Engineer: The target is antibiotic biosynthesis monooxygenase from Gimesia: MQETRKTPCYAVIFTSTQTDTQQGYTEMAARMQELAQQQPGFIRMESVRSPEGKGITISYWQDLPSIRGWKENPEHQEAQRLGKQKWYRDFTIEIAKIESVSHFPQD

The starting nanobody, numbered sequentially along its chain, is: EVKLVESGGGLVQPGGSLRLSCAASGSLSSLFYVGWYRQTPGKQRDLVADILGNGSTDYGDSVKGRFTISRDNTKNTVYLQMNSLKPEDTAVYYCYGEDFFGQGYWGQGTQVTVSS

In silico complex, binder last:
């Protein structure tokens, strides 16, 4: 079986530190993951979280207009507002252009 | 790049009013989120009020009914109207904006002092 891969044009890297207030976070995170998958230009998303509450979420997008479209989504904007109010002590957002991709093992 | 400059702070008596302005040096329409935060010495910055690009507003519990946030895209300015001011509203007030790519911009802050 050969794995078909698509080279993403852009990655949005979201690094955060959680607060002690996490009521509603899991439900909203699940909703946001579902909604992002429906957005034009979405490729994939990966997320990890340490036991200490530090999280890294990377989403992959075809182009910058697709990222802007996602930021314009009203439910996403409300989720970001709630994150600033309740769930994140701090966060950093980085947008990177992907120049190359290699896989191991080879497809 | 967007720069945010706050103005309108000052000394006011309890029960008085002030209007803060947050002027953007770029297009305000490039920001999906603008918020006013305040900080007293030794504490973290607390949300006072925010406004989304779609006009949706929200307020911290201690200021609901007293403060009103608004934006005027033609003047590239977000306002915070503060009424019925109390001594506990004394703080440095900061404007924070975030663009559609997640880049955040902080203003320099403006002092509000509510005292007899």
């Amino acid at each position: 079986m050969q794995e078909t891969r698509k080279t993403p044009c852009y990655a949005v890297i979201f690094t955060s530190t959680q607060t002690d207030t996490q009521q509603g976070y899991t439900e909203m995170a699940a909703r946001m993951q579902e909604l992002a998958q429906q957005q034009p230009g979405f490729i994939r998303m990966e997320s990890v979280r340490s036991p200490e509450g530090k999280g890294i979420t990377i989403s992959y997008w075809q182009d910058l207009p697709s990222i802007r479209g996602w930021k314009e989504n009203p439910e996403h904007q409300e989720a970001q507002r709630l994150g600033k109010q309740k769930w994140y002590r701090d966060f950093t957002i980085e947008i990177a252009k992907i120049e190359s991709v290699s896989h191991f093992p080879q497809d | 790049e967007v720069k945010l400059v706050e103005s309108g702070g000052g000394l006011v008596q309890p029960g008085g009013s002030l209007r803060l302005s947050c002027a953007a040096s770029g297009s305000l329409s490039s920001l999906f989120y603008v918020g006013w935060y305040r900080q007293t010495p030794g504490k973290q910055r607390d949300l006072v009020a925010d406004i989304l690009g779609n006009g949706s507003t929200d307020y911290g519990d201690s200021v609901k009914g007293r403060f009103t946030i608004s934006r005027d895209n033609t003047k590239n300015t977000v306002y915070l109207q503060m009424n019925s001011l109390k001594p506990e509203d004394t703080a440095v007030y900061y404007c924070y904006g975030e663009d559609f790519f997640g880049q955040g911009y902080w203003g320099q802050g403006t002092q509000v002092t509510v005292s007899s």

Analyst: Every structure and binding outcome here is a computed prediction, not a measurement.

Engineer: Determine whether binding rises after E98→D/G102→S in the binder's CDR3.

Analyst: No, predicted binding falls, so the starting design remains the template. E98 forms salt bridges with target K71 and K84, while G102 grazes target K71 and I93. The shorter aspartate may not reach both lysines, but the variant has no reliable pose, and either replacement could be responsible.

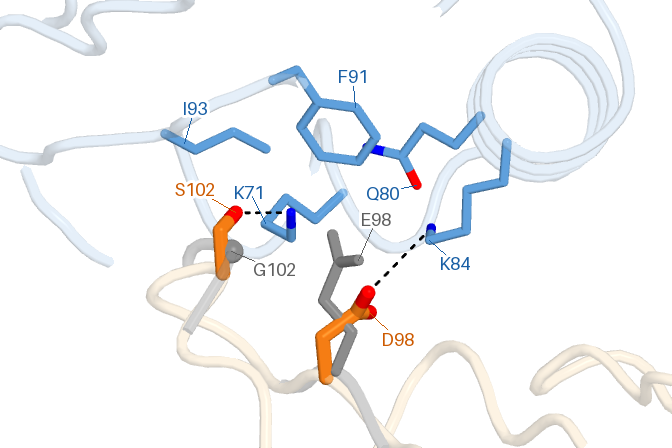
E98→D/G102→S near target K71, K84 and I93, with old side chains gray, new ones orange and target residues blue. These views use one predicted model apiece and draw its polar contacts as dashes; the discussion ignores those that don't recur across predictions.

Engineer: Could L52→R/N54→V in CDR2 boost binding?

Analyst: No, it is predicted to reduce binding sharply. L52 rests against target R81, and N54 only brushes target Q77. No dependable pose emerges, though placing one arginine against another could cause repulsion.

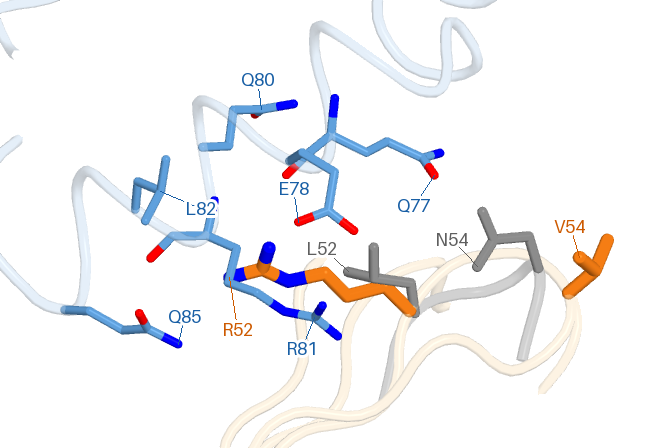
L52→R/N54→V laid onto the template's pose, near target Q77 and R81.

Engineer: So if I introduce F32→L in CDR1, does binding go down?

Analyst: Yes, predicted binding drops steeply. F32 lies against target K71, Q77 and Q80. Leucine's placement is uncertain, but it may cover those long side chains less well than a flat ring.

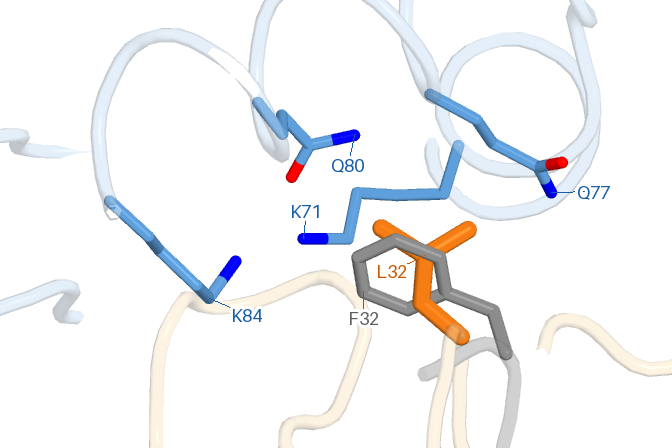
F32→L overlaid on the template's pose, beside target K71, Q77 and Q80.

Engineer: Does Y33→E in CDR1 make this a weaker binder?

Analyst: Yes, weaker in the prediction. Y33 packs against target K84. Glutamate could in principle pair with that lysine, yet no convincing pose results, suggesting that the ring's packing matters more than an opposite charge.

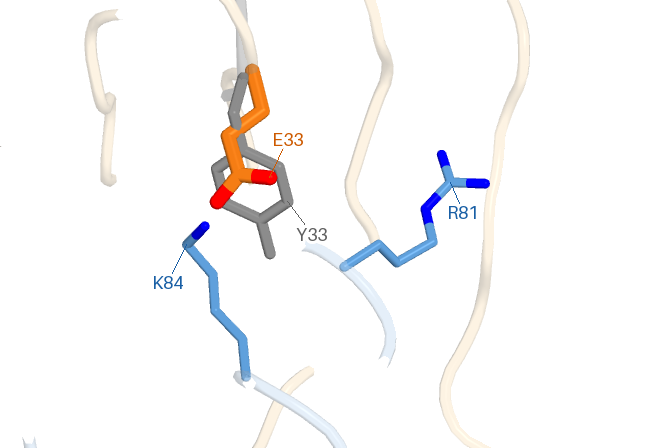
Y33→E laid onto the template's pose, beside target R81 and K84.

Engineer: What happens to affinity when D99→T/Q103→K is introduced into CDR3?

Analyst: Computed affinity falls sharply, with no trustworthy pose. D99 only skims target K71 and Q103 has no lasting contact, so the contacts don't explain it. The more positive loop may suit this lysine- and arginine-rich site poorly.

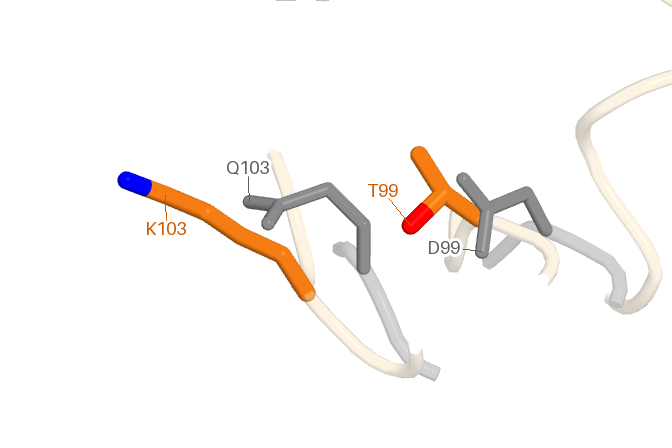
D99→T/Q103→K, with no target residue close enough to draw.

Engineer: Determine whether binding rises after Y33→I/F100→H, in CDR1 and CDR3.

Analyst: No, modelled binding falls a long way. Y33 leans on target K84, and F100 on target R68, K71 and E72. Branched isoleucine and more polar histidine could each disturb that packing, but neither is placed reliably or tested alone.

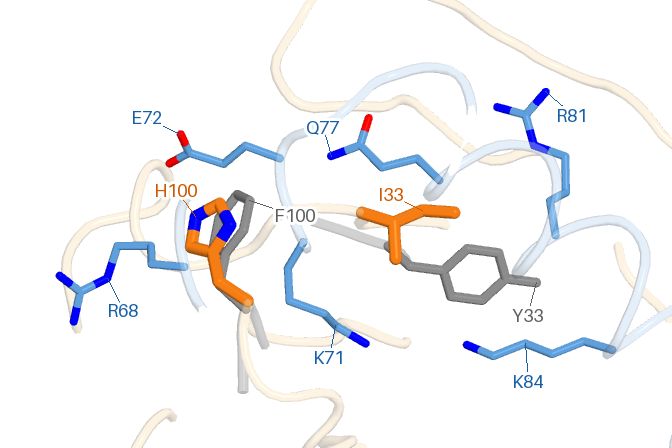
Y33→I/F100→H near target R68, K71, E72 and K84.

Engineer: Could F32→K boost binding?

Analyst: No, a large reduction is expected, and the pose is unresolved. Lysine gives up the ring that meets target K71, Q77 and Q80. It may repel K71, but neutral leucine also fares badly, so losing the ring is the likelier shared cause.

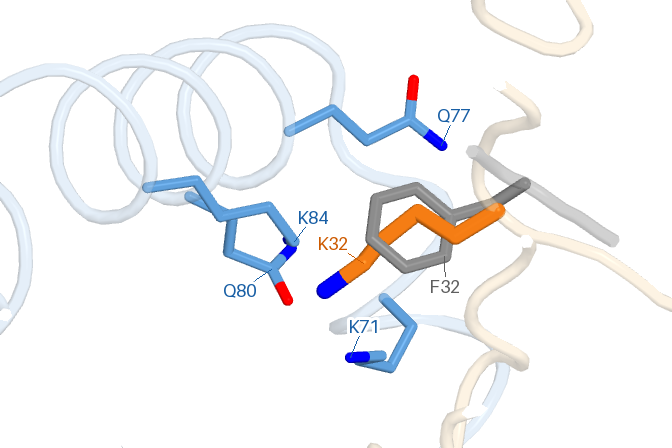
F32→K overlaid on the template's pose, near target K71, Q77 and Q80.

Engineer: So if I introduce S56→A in CDR2, does binding go down?

Analyst: Yes, it is predicted to drop. S56 hydrogen-bonds to target R81 through both backbone and side chain. Alanine lacks the hydroxyl, a plausible cause, although the variant's pose is uncertain.

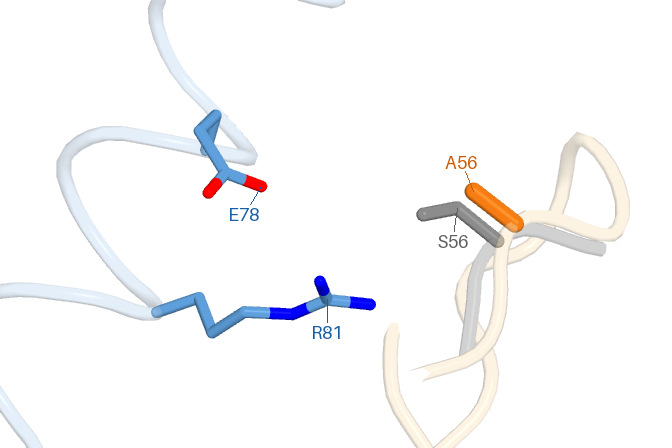
S56→A beside target E78 and R81.

Engineer: Does G53→Q/F100→A, in CDR2 and CDR3, make this a weaker binder?

Analyst: No, it is predicted to be stronger and becomes the template. G53 has no steady contact, whereas Q53 hydrogen-bonds to target Q77. A100 keeps target R68 but lets go of K71 and E72, while binder F32 shifts from target Q77 and Q80 toward R68 and E72. The new bond, the freed space or both may help.

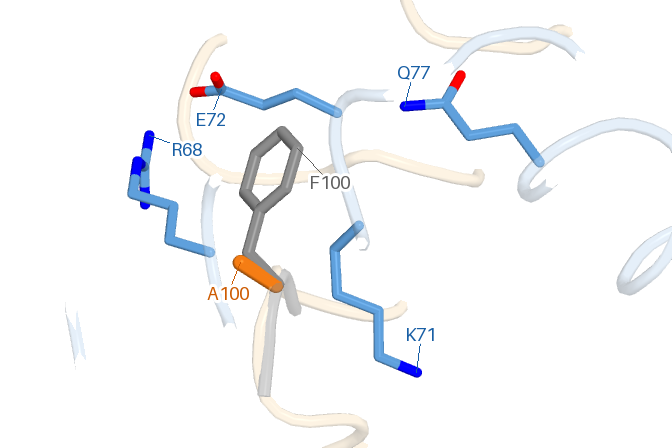
F100→A with target R68, K71, E72 and Q77.

Engineer: What happens to affinity when G102→D is introduced into CDR3?

Analyst: Predicted affinity rises greatly, and this becomes the template. Glycine merely grazes target I93. Aspartate packs against target K71 and I93, forms a salt bridge with K71 and hydrogen-bonds to Q80. It appears to fill unused space with a charge that suits its neighbours.

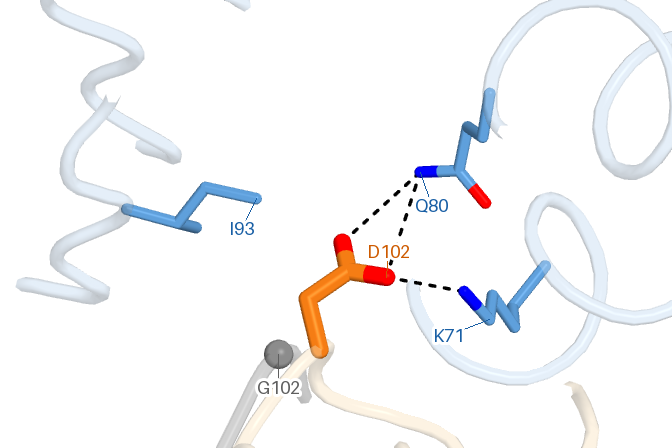
G102→D with target K71, Q80 and I93.

Engineer: Determine whether binding rises after Q53→S/D58→N in CDR2.

Analyst: No, computed binding falls sharply. S53 keeps the hydrogen bond to target Q77, and N58 still meets target R81 and bonds to Q85. However, binder L47 and D50 lose their packing and hydrogen bond, respectively, with Q85. Those losses, or removing a negative charge beside R81, may be responsible.

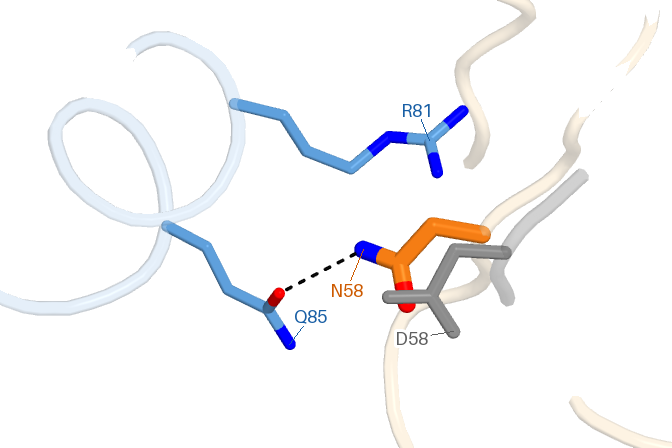
D58→N beside target R81 and Q85.

Engineer: Could F32→L/S56→P boost binding?

Analyst: No, it is expected to reduce binding greatly, and no reliable pose remains. In this template, F32 meets target K71, E72 and Q77, while S56 bonds to target R81. Losing the ring and losing the hydroxyl are each unfavorable in earlier trials, and proline may also distort CDR2.

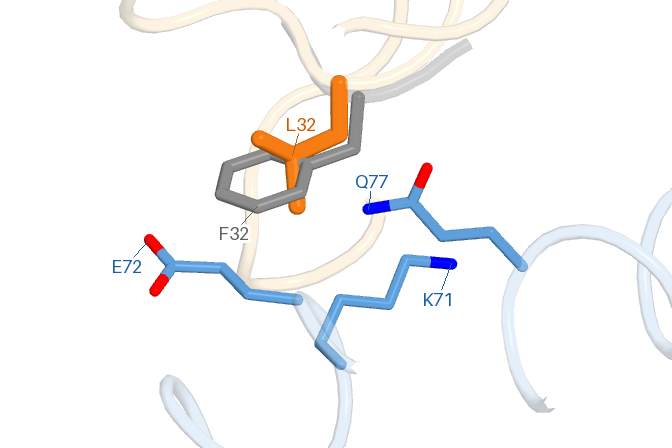
F32→L with target K71, E72 and Q77.

Engineer: So if I introduce A100→F in CDR3, does binding go down?

Analyst: Yes, predicted binding drops steeply. Alanine touches only target R68, and phenylalanine adds K71 and E72. But binder F32 loses target E72, binder E98 loses its salt bridge to target K71, and binder F101 loses target I67. This lone reversal favors alanine in this template, probably because the ring crowds its neighbours.

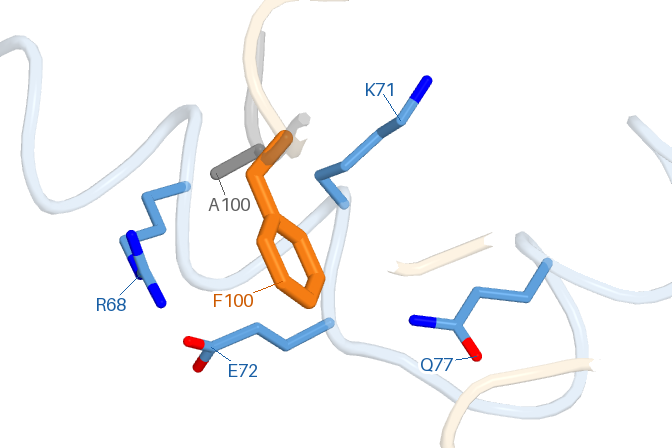
A100→F with target R68, K71 and E72.

Engineer: Does D58→Q/D99→E, in CDR2 and CDR3, make this a weaker binder?

Analyst: Yes, much weaker as modelled. Q58 stays against target R81 but loses the hydrogen bond to Q85, while E99, like D99, hardly reaches target K71. Binder D50 also loses its bond to Q85, and binder A100 and D102 stop packing against target R68 and K71, respectively. Losing the charge at 58 is again a suspect, though it isn't isolated.

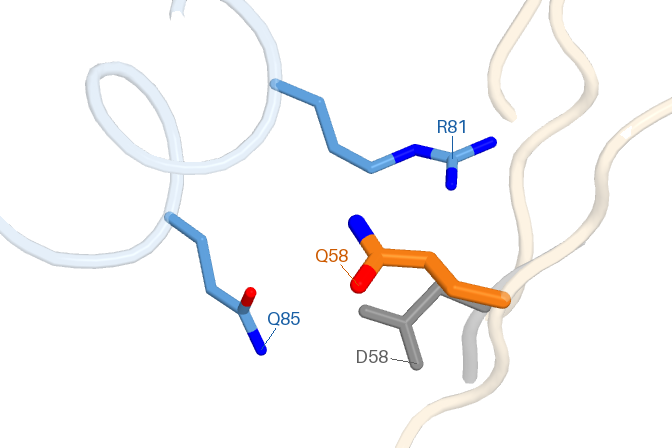
D58→Q beside target R81 and Q85.

Engineer: What happens to affinity with L52→Q/F101→L, in CDR2 and CDR3?

Analyst: Predicted affinity rises, making this the template. L52 packs against target Q77 and R81; glutamine keeps R81 and hydrogen-bonds to the Q77 backbone. L101 gives up target L64 but retains I67, R68 and I95. Binder Q103 gains a bond to the backbone of target I93, while binder Q53 loses its Q77 bond and binder D50 its packing against R81. The new backbone bonds may outweigh the losses, but neither replacement can be credited alone.

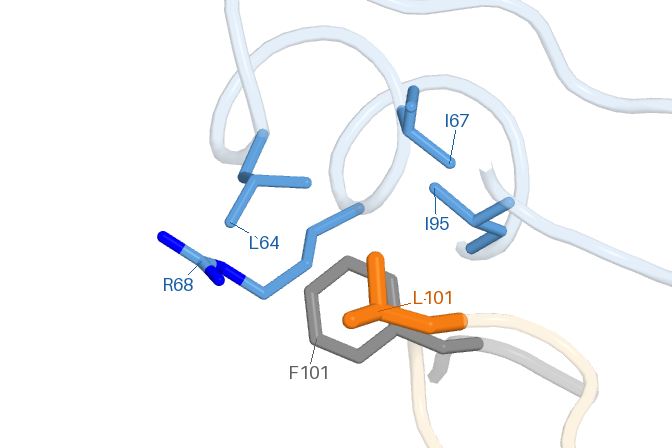
F101→L with target L64, I67, R68 and I95.

Engineer: Determine whether binding rises after Y96→H at the base of CDR3.

Analyst: No, predicted binding falls sharply, without a dependable pose. Y96 only brushes target K84 and F91, so its contacts don't explain a loss this large. It may help support the loop.

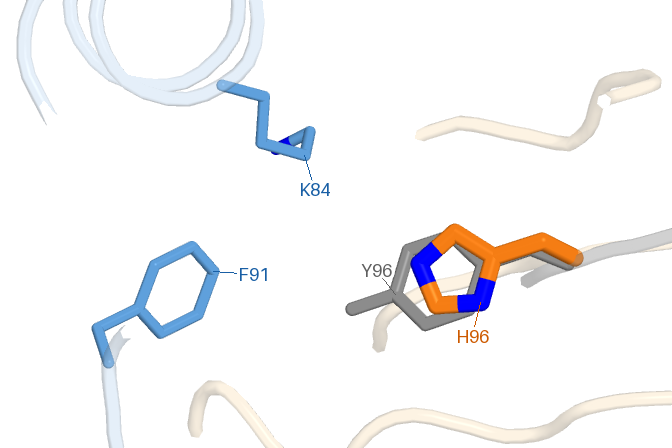
Y96→H laid onto the template's pose, near target K84 and F91.

Engineer: Which design is best overall?

Analyst: The one carrying L52→Q/G53→Q/F100→A/F101→L/G102→D has a confidently modelled interface and far better predicted binding than the start: EVKLVESGGGLVQPGGSLRLSCAASGSLSSLFYVGWYRQTPGKQRDLVADIQQNGSTDYGDSVKGRFTISRDNTKNTVYLQMNSLKPEDTAVYYCYGEDALDQGYWGQGTQVTVSS

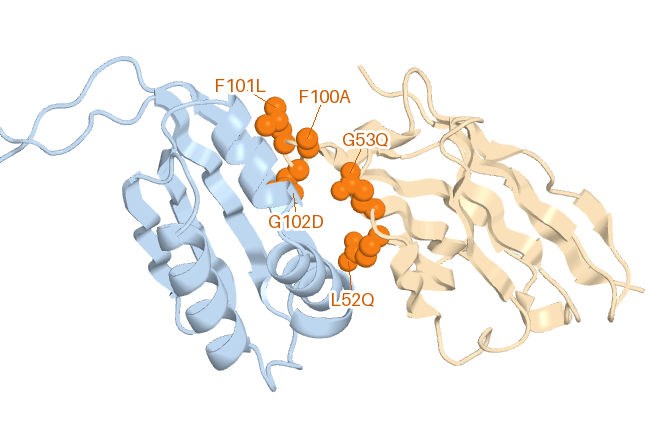
The final complex, with the target pale blue, the binder pale orange and side chains that differ from the start as orange spheres.

Engineer: What does this target want from a binder?

Analyst: The predictions favor acidic side chains facing its largely helical, positively charged site. Binder E98 pairs with target K71 and K84, and binder D102, the clearest single gain, also pairs with K71. Target R81 and Q85 are held by a polar group of binder D50, Q52, S56 and D58, with framework L47 alongside.

For packing, they favor aromatic rings at binder 32 and 33, tyrosine retained at 96, a small residue at 100 and a hydrophobic one at 101, against target I67 and I95. Binder glutamines at 52 and 103 add bonds to the target's backbone.

They disfavor losing those rings or the S56 hydroxyl, and restoring bulk at 100. Adding positive charge and neutralizing D58 also look best avoided, though that evidence comes mostly from paired replacements.